Scientist: The target is a glutaredoxin-like protein from the fungal group leotiomyceta.

Its sequence is: MFVPTARLLQRVSRITLFTRQGCSLCENAKGVLSNVWDKRPFEYTEIDVMAPGQQRWKDVYEFDTPVIHVEKKPAKESQETTTAARKLMHRFKEEQVEALMDEAEKDPTEESRNGV

The starting design, a 93-residue minibinder, is: GDEEEMRELAEEMYELFEEFMEEEGYEEVREVLRELLRNEEFREQFKDFIRENLEDDEDYREFLESDDYGFFYMEFVFEHPELFQEFLEELLQ

Here is the predicted structure of the unmutated complex.
Amino acid sequence: MFVPTARLLQRVSRITLFTRQGCSLCENAKGVLSNVWDKRPFEYTEIDVMAPGQQRWKDVYEFDTPVIHVEKKPAKESQETTTAARKLMHRFKEEQVEALMDEAEKDPTEESRNGV
Amino acid sequence: GDEEEMRELAEEMYELFEEFMEEEGYEEVREVLRELLRNEEFREQFKDFIRENLEDDEDYREFLESDDYGFFYMEFVFEHPELFQEFLEELLQ
Repeated sequence: MFVPTARLLQRVSRITLFTRQGCSLCENAKGVLSNVWDKRPFEYTEIDVMAPGQQRWKDVYEFDTPVIHVEKKPAKESQETTTAARKLMHRFKEEQVEALMDEAEKDPTEESRNGV
Repeated sequence: GDEEEMRELAEEMYELFEEFMEEEGYEEVREVLRELLRNEEFREQFKDFIRENLEDDEDYREFLESDDYGFFYMEFVFEHPELFQEFLEELLQ
């Protein structure tokens, strides 16, 4: 079946999954994200909040995984996510993820300015 | 040491949780609960209590059979506030 190229091939959102080992809800979240990706590809990154070097994220999300940040794809791939991002936590469904992706796509394409 | 600190936090939690039941202090409850959850003795006693009161609940069966100490503890507190209050009373006796 032919699929229009513009929708399927564009990755206009980035989703960061904050996870940890031994987390049943995190595995469920990965399933939800996989289903969304099949319909609307996005750039995907995982952060293990318990990993060495991730103390900042452990401090805020250790007992709240899974957490996703849903953002418009940044102009610079190296731009790190922040706690200001739109997020869903704990238990969430495909429709909620897609709604945040819709909101993120409306954000300006320019490099974001810090909330000075 | 650790047991005395745990009991002091549990007493603080009990007072905060009574106020929370009146719809105040949600973030304060979460803050103290995080500190309690970092204490292994608290987690073990809390898990035992959950097992005794919800062992046939399919939503918690996977949690009770795993080493997962993540959001399930937080979830229990806010989904079963009266049971959590009972747990704190038992812990503080």

Which part of the target are we looking at?

Colleague: The site comprises three stretches of the target: Arg20 to Cys26, Asp59 to Thr65, and Met89 to Arg91. The structures are computed rather than measured, so every effect on binding is a prediction too. Each variant is built from, and compared with, the best design so far, the incumbent.

Scientist: In the computational model, does R30E+Y69Q+F72H tighten or loosen the complex?

Colleague: It loosens the modelled complex. The substitutions reverse a charge in binder helix 2 and put more polar side chains in a loop and helix 5. Neither this variant nor the start has a reliable placement on the target, so contacts cannot explain the difference.

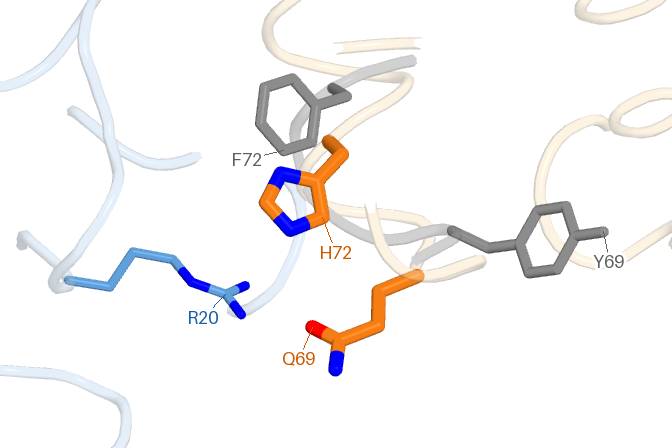
Y69Q+F72H near target Arg20, with the old binder laid onto the new pose, old side chains in gray, new ones in orange and target residues in blue. In every panel, a dashed line is a polar contact in that particular model; the discussion ignores those that don't recur across predictions.

Scientist: Does L37Q+D68L+F72W render the binder less effective?

Colleague: Yes, it is predicted to bind less effectively. Helix 2 loses a hydrophobic side chain, the loop gains one, and helix 5 gets a larger ring. The binding arrangement remains uncertain.

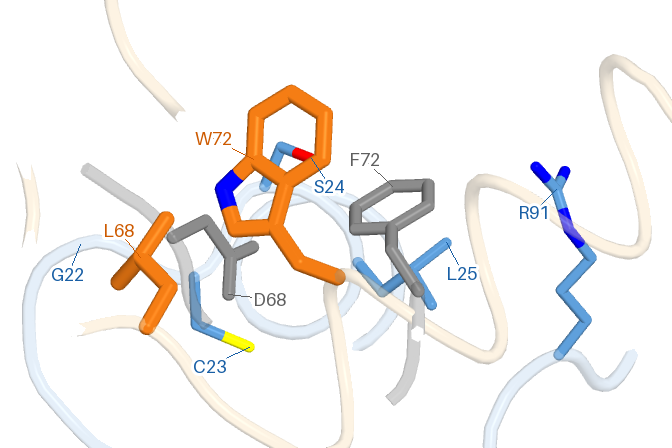
D68L+F72W with target Gly22 to Leu25 and Arg91.

Scientist: Would you expect D68A to destabilise the complex?

Colleague: Yes, destabilisation is expected. Alanine removes a negative charge from the binder's loop, but there is no dependable structure to show why that matters.

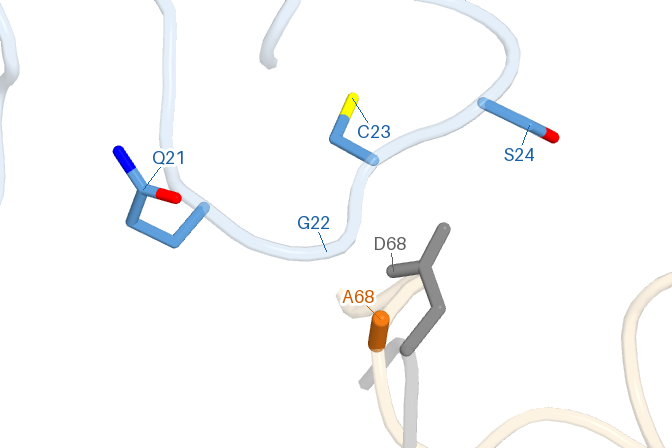
D68A with target Gln21 to Ser24.

Scientist: Would E62R+F72S+M74R be a gain or a loss for binding?

Colleague: A predicted loss. Binder helices 4 and 5 become more positive, and helix 5 gives up two hydrophobic side chains. No clear interface emerges, and no single substitution can be blamed.

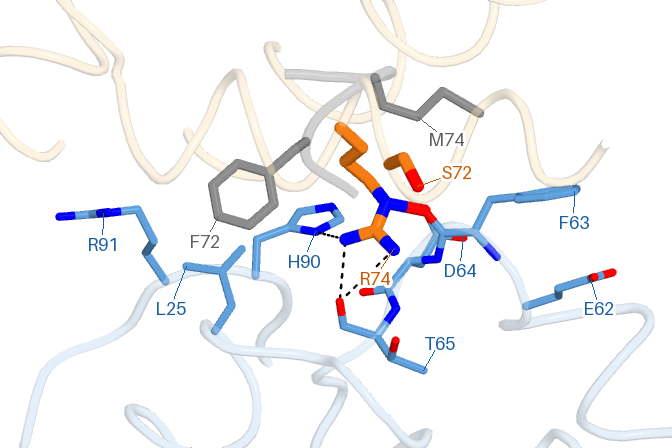
F72S+M74R with target Leu25, Glu62 to Thr65, His90 and Arg91.

Scientist: Is D68L alone likely to harm binding?

Colleague: Yes, the prediction is that it does. As with alanine, a nonpolar replacement for this loop aspartate leaves the placement unresolved. The start remains the incumbent.

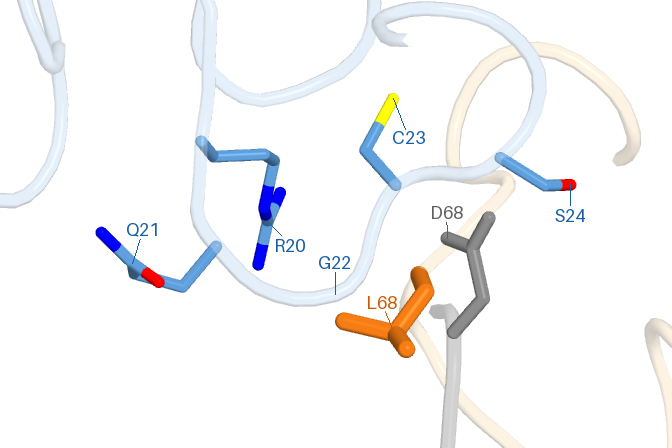
D68L with target Arg20 to Ser24.

Scientist: Does E75D weaken or strengthen the association?

Colleague: It strengthens the predicted association and becomes the incumbent. The binder now has a well-defined placement, with its Asp75, in helix 5, resting against target Leu25 and forming a salt bridge with target Arg91. Aspartate keeps glutamate's charge but is one methylene shorter, so the shorter reach presumably fits this spot better.

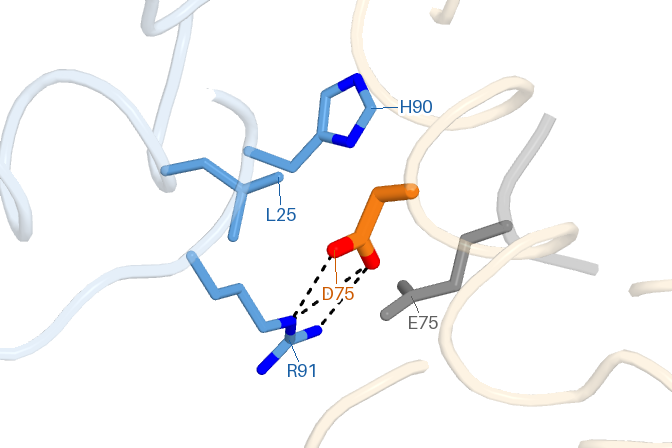
E75D with target Leu25, His90 and Arg91.

Scientist: Does R30Y tighten or loosen the modelled complex?

Colleague: It loosens it greatly in the model. Binder Arg30, in helix 2, forms a salt bridge with target Asp64, hydrogen-bonds to the backbone of target Val60 and lies against target Met89. With tyrosine, the placement becomes uncertain again. A neutral ring probably cannot replace arginine's combination of charge, reach and hydrogen-bond donors.

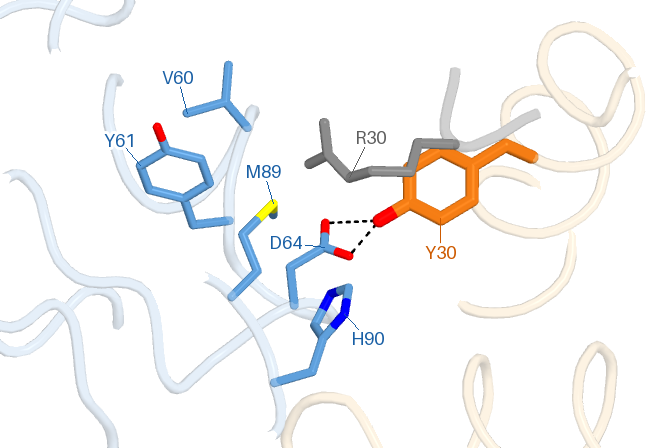
R30Y with target Val60, Tyr61, Asp64, Met89 and His90.

Scientist: Does M74K make the binder less effective?

Colleague: Yes, far less effective, by prediction. Binder Met74, in helix 5, nestles against target Phe63, Asp64 and His90, whereas the lysine variant has no settled position. Lysine is similarly long and flexible, but partly burying its charge may cost more than the nearby aspartate can repay.

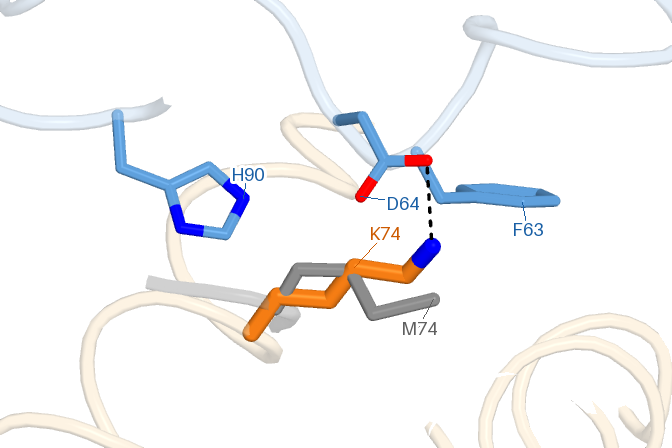
M74K with target Phe63, Asp64 and His90.

Scientist: Would you expect Y69D+F71S to destabilise the complex?

Colleague: No, the complex is expected to be stabilised, and both loop substitutions join E75D in the incumbent. Binder Tyr69 has no consistent contact, while Asp69 grazes target Gly22 and Cys23. Binder Phe71 touches target Arg20, Cys23 and Leu25, while Ser71 keeps only Cys23. Smaller, polar side chains may let the loop sit more comfortably, though their contributions cannot be separated.

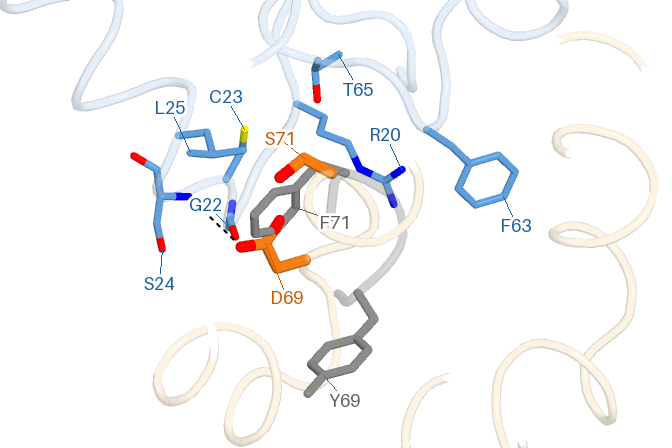
Y69D+F71S with target Arg20, Gly22 to Leu25, Phe63 and Thr65.

Scientist: Would R30K+D69W+F72T be a gain or a loss?

Colleague: A large predicted loss, with no reliable placement left. Lysine keeps the charge of binder Arg30 but lacks its branched hydrogen-bonding group. Tryptophan adds bulk where binder Asp69 only brushes the target, and threonine removes the ring that binder Phe72 sets against target Leu25. Any of these could contribute.

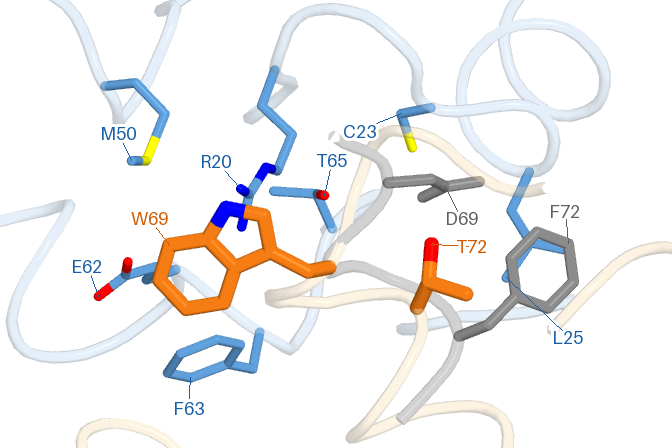
D69W+F72T laid onto the earlier design's pose, with target residues including Arg20, Cys23, Leu25 and Phe63.

Scientist: Is S71D likely to be harmful?

Colleague: Yes, it is predicted to harm binding. Both serine and aspartate touch target Cys23, so the contacts do not explain it. One possibility is that another negative charge is unwelcome in an already acidic binder loop.

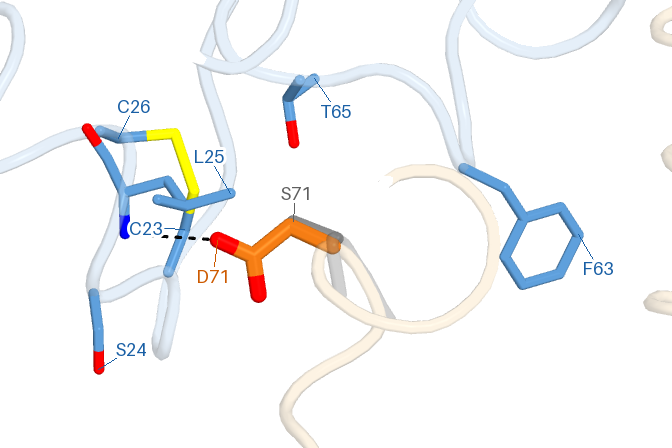
S71D with target Cys23 to Cys26, Phe63 and Thr65.

Scientist: Does L37S+R38E+D69N weaken or strengthen the association?

Colleague: It sharply weakens the computed association. In helix 2, binder Leu37 leans on target Phe63, and binder Arg38 hydrogen-bonds to the backbone of target Asp59. The variant has no clear docking arrangement. Serine offers little hydrophobic surface, and glutamate cannot donate that bond and may be repelled by this acidic stretch. The loop's lost charge could also matter.

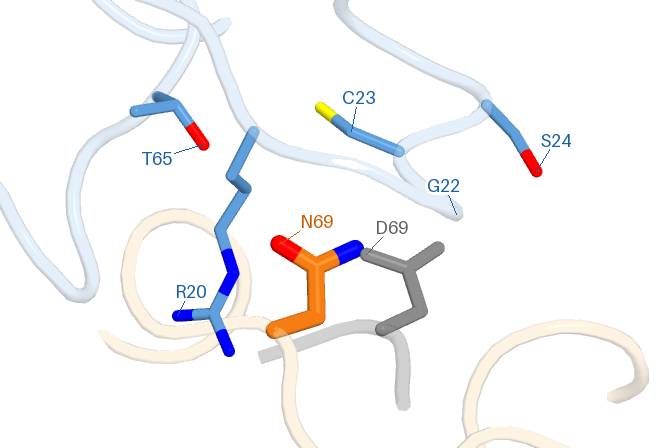
D69N laid onto the earlier design's pose, with target Arg20, Gly22 to Ser24 and Thr65.

Scientist: Does D69L+E79A tighten or loosen the complex?

Colleague: It loosens the modelled complex. Binder Asp69's glancing contact with target Gly22 and Cys23 disappears, as does the contact between binder Glu79, in helix 5, and target Arg91. Neither replacement finds a steady partner. Binder Ser71 gains hydrogen bonds to the backbone and side chain of target Thr65, apparently without making up the difference.

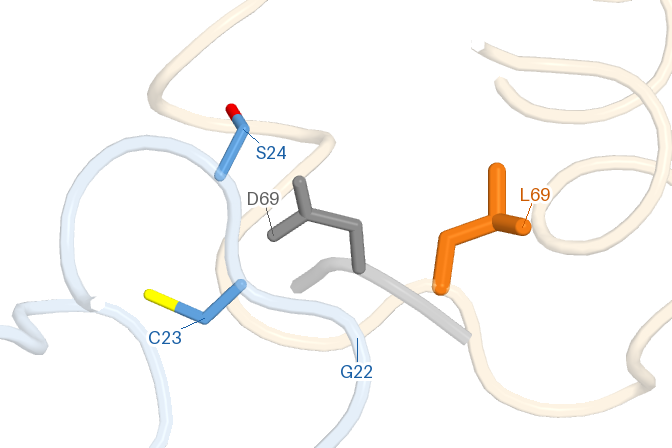
D69L with target Gly22, Cys23 and Ser24.

Scientist: Does F72V+E79D render the binder less effective?

Colleague: Yes, predicted binding is much poorer, and the placement becomes unreliable. Both helix 5 side chains shrink, where binder Phe72 meets target Leu25 and binder Glu79 meets target Arg91, so lost reach is a plausible cause. Every variant replacing Phe72 so far fares worse, but none changes it alone.

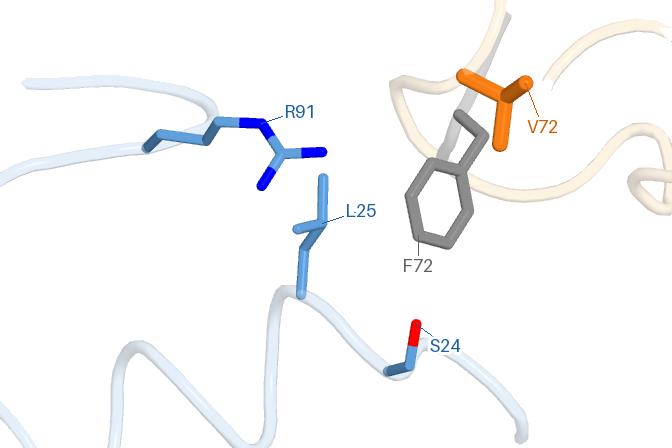
F72V with target Ser24, Leu25 and Arg91.

Scientist: Would you expect R34P+D68P to destabilise the complex?

Colleague: Yes, severe destabilisation is expected. Binder Arg34 hydrogen-bonds to the backbone of target Asp59 and touches target Val60, while binder Asp68 skims target Arg20 and Gln21. The variant has no trustworthy interface. Proline removes those side chains' polar groups, and may also distort helix 2 or restrict the loop.

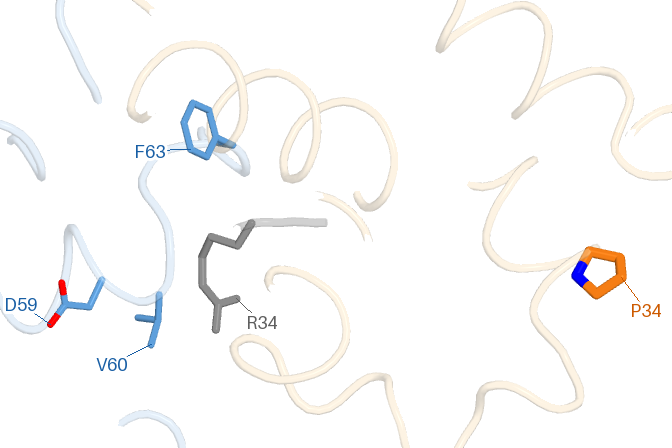
R34P laid onto the earlier design's pose, with target Asp59, Val60 and Phe63.

Scientist: Would R38N+F78Q be a gain or a loss?

Colleague: Neither: predicted binding is about the same, and the incumbent stays. Binder position 38 trades its hydrogen bond to target Asp59 for faint contact with target Glu62 and Phe63. In helix 5, Gln78 hydrogen-bonds to target His90, which Phe78 simply lies against. Elsewhere, binder Asp68 gains contact with target Gly22 and Cys23, binder Ser71 bonds to target Thr65, and binder Arg34 leaves target Val60. These changes may roughly cancel.

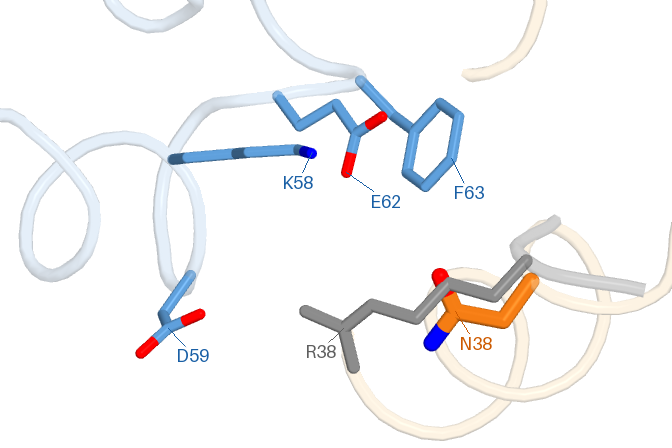
R38N with target Lys58, Asp59, Glu62 and Phe63.

Scientist: Is F78L+E79R+E90R likely to harm binding?

Colleague: No, it is predicted to be highly beneficial, and all three substitutions are kept. Binder Leu78 retains the contact with target His90. Binder Arg79 still lies against target Arg91, although this now brings like charges together, and position 90, in binder helix 6, has no lasting target contact before or after.

Meanwhile, binder Tyr26 gains a hydrogen bond to target His90, binder Asp68 settles against target Gly22 and Cys23, and binder Met74 loses contact with target Phe63 and Asp64. The substituted residues' own contacts do not explain so large a gain. A shift in how the binder sits might, but no one substitution can take the credit.

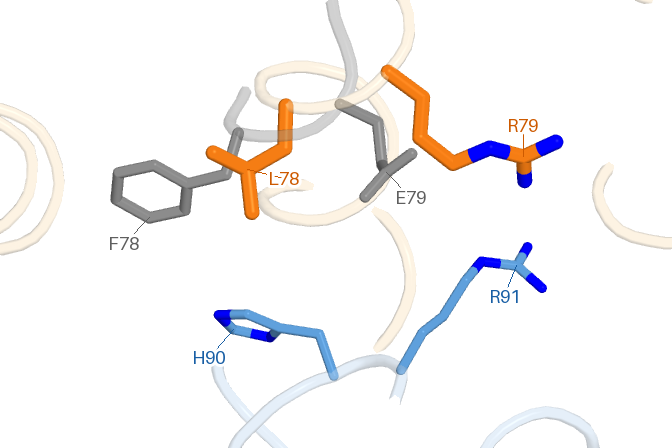
F78L+E79R with target His90 and Arg91.

Scientist: Which design is best overall?

Colleague: The one carrying Y69D+F71S+E75D+F78L+E79R+E90R. It is predicted to bind far better than the start, with a confidently modelled interface.

Its sequence is: GDEEEMRELAEEMYELFEEFMEEEGYEEVREVLRELLRNEEFREQFKDFIRENLEDDEDYREFLESDDDGSFYMDFVLRHPELFQEFLERLLQ

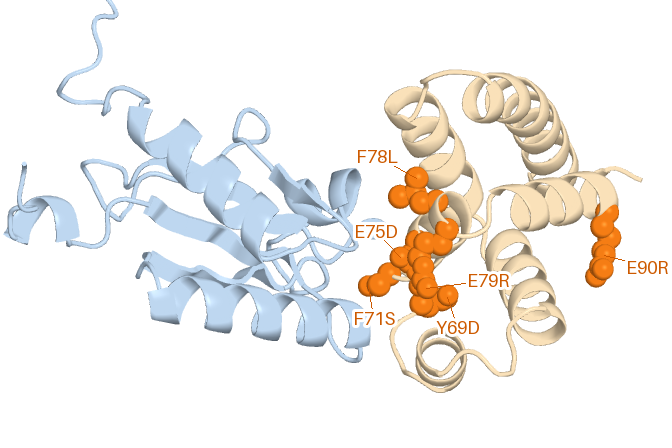
The whole final complex, with the target in pale blue, the binder in pale orange and side chains that differ from the start as orange spheres.

Scientist: So what does this target want from a binder?

Colleague: The predictions favor complementary charges around a set of hydrophobic contacts. Single substitutions give the clearest support for the binder's short, acidic Asp75 beside target Leu25 and Arg91, and its Arg30 reaching target Asp64 and the Val60 backbone. They also favor methionine over lysine at binder position 74, by target His90, and serine over aspartate at 71, which in the final design hydrogen-bonds to target Thr65.

Less directly, combined substitutions support hydrophobic binder residues at 37 and 72, against target Phe63 and Leu25 respectively, aspartate at 69, and Leu78, Arg79 and Arg90 as a group. In the final model, binder Asp68 and Asp59 also form salt bridges with target Arg20 and Arg91 respectively, binder Tyr26 bonds to target His90, and binder Arg43 rests on target Phe63. Binder Arg38 bonds to the target backbone, but appears replaceable in at least one combination.

The predictions argue against a neutral ring at binder position 30, a positive charge at 74 and a negative one at 71. More tentatively, they disfavor nonpolar residues at 68 and 69, small side chains at 37 and 72, and proline in helix 2.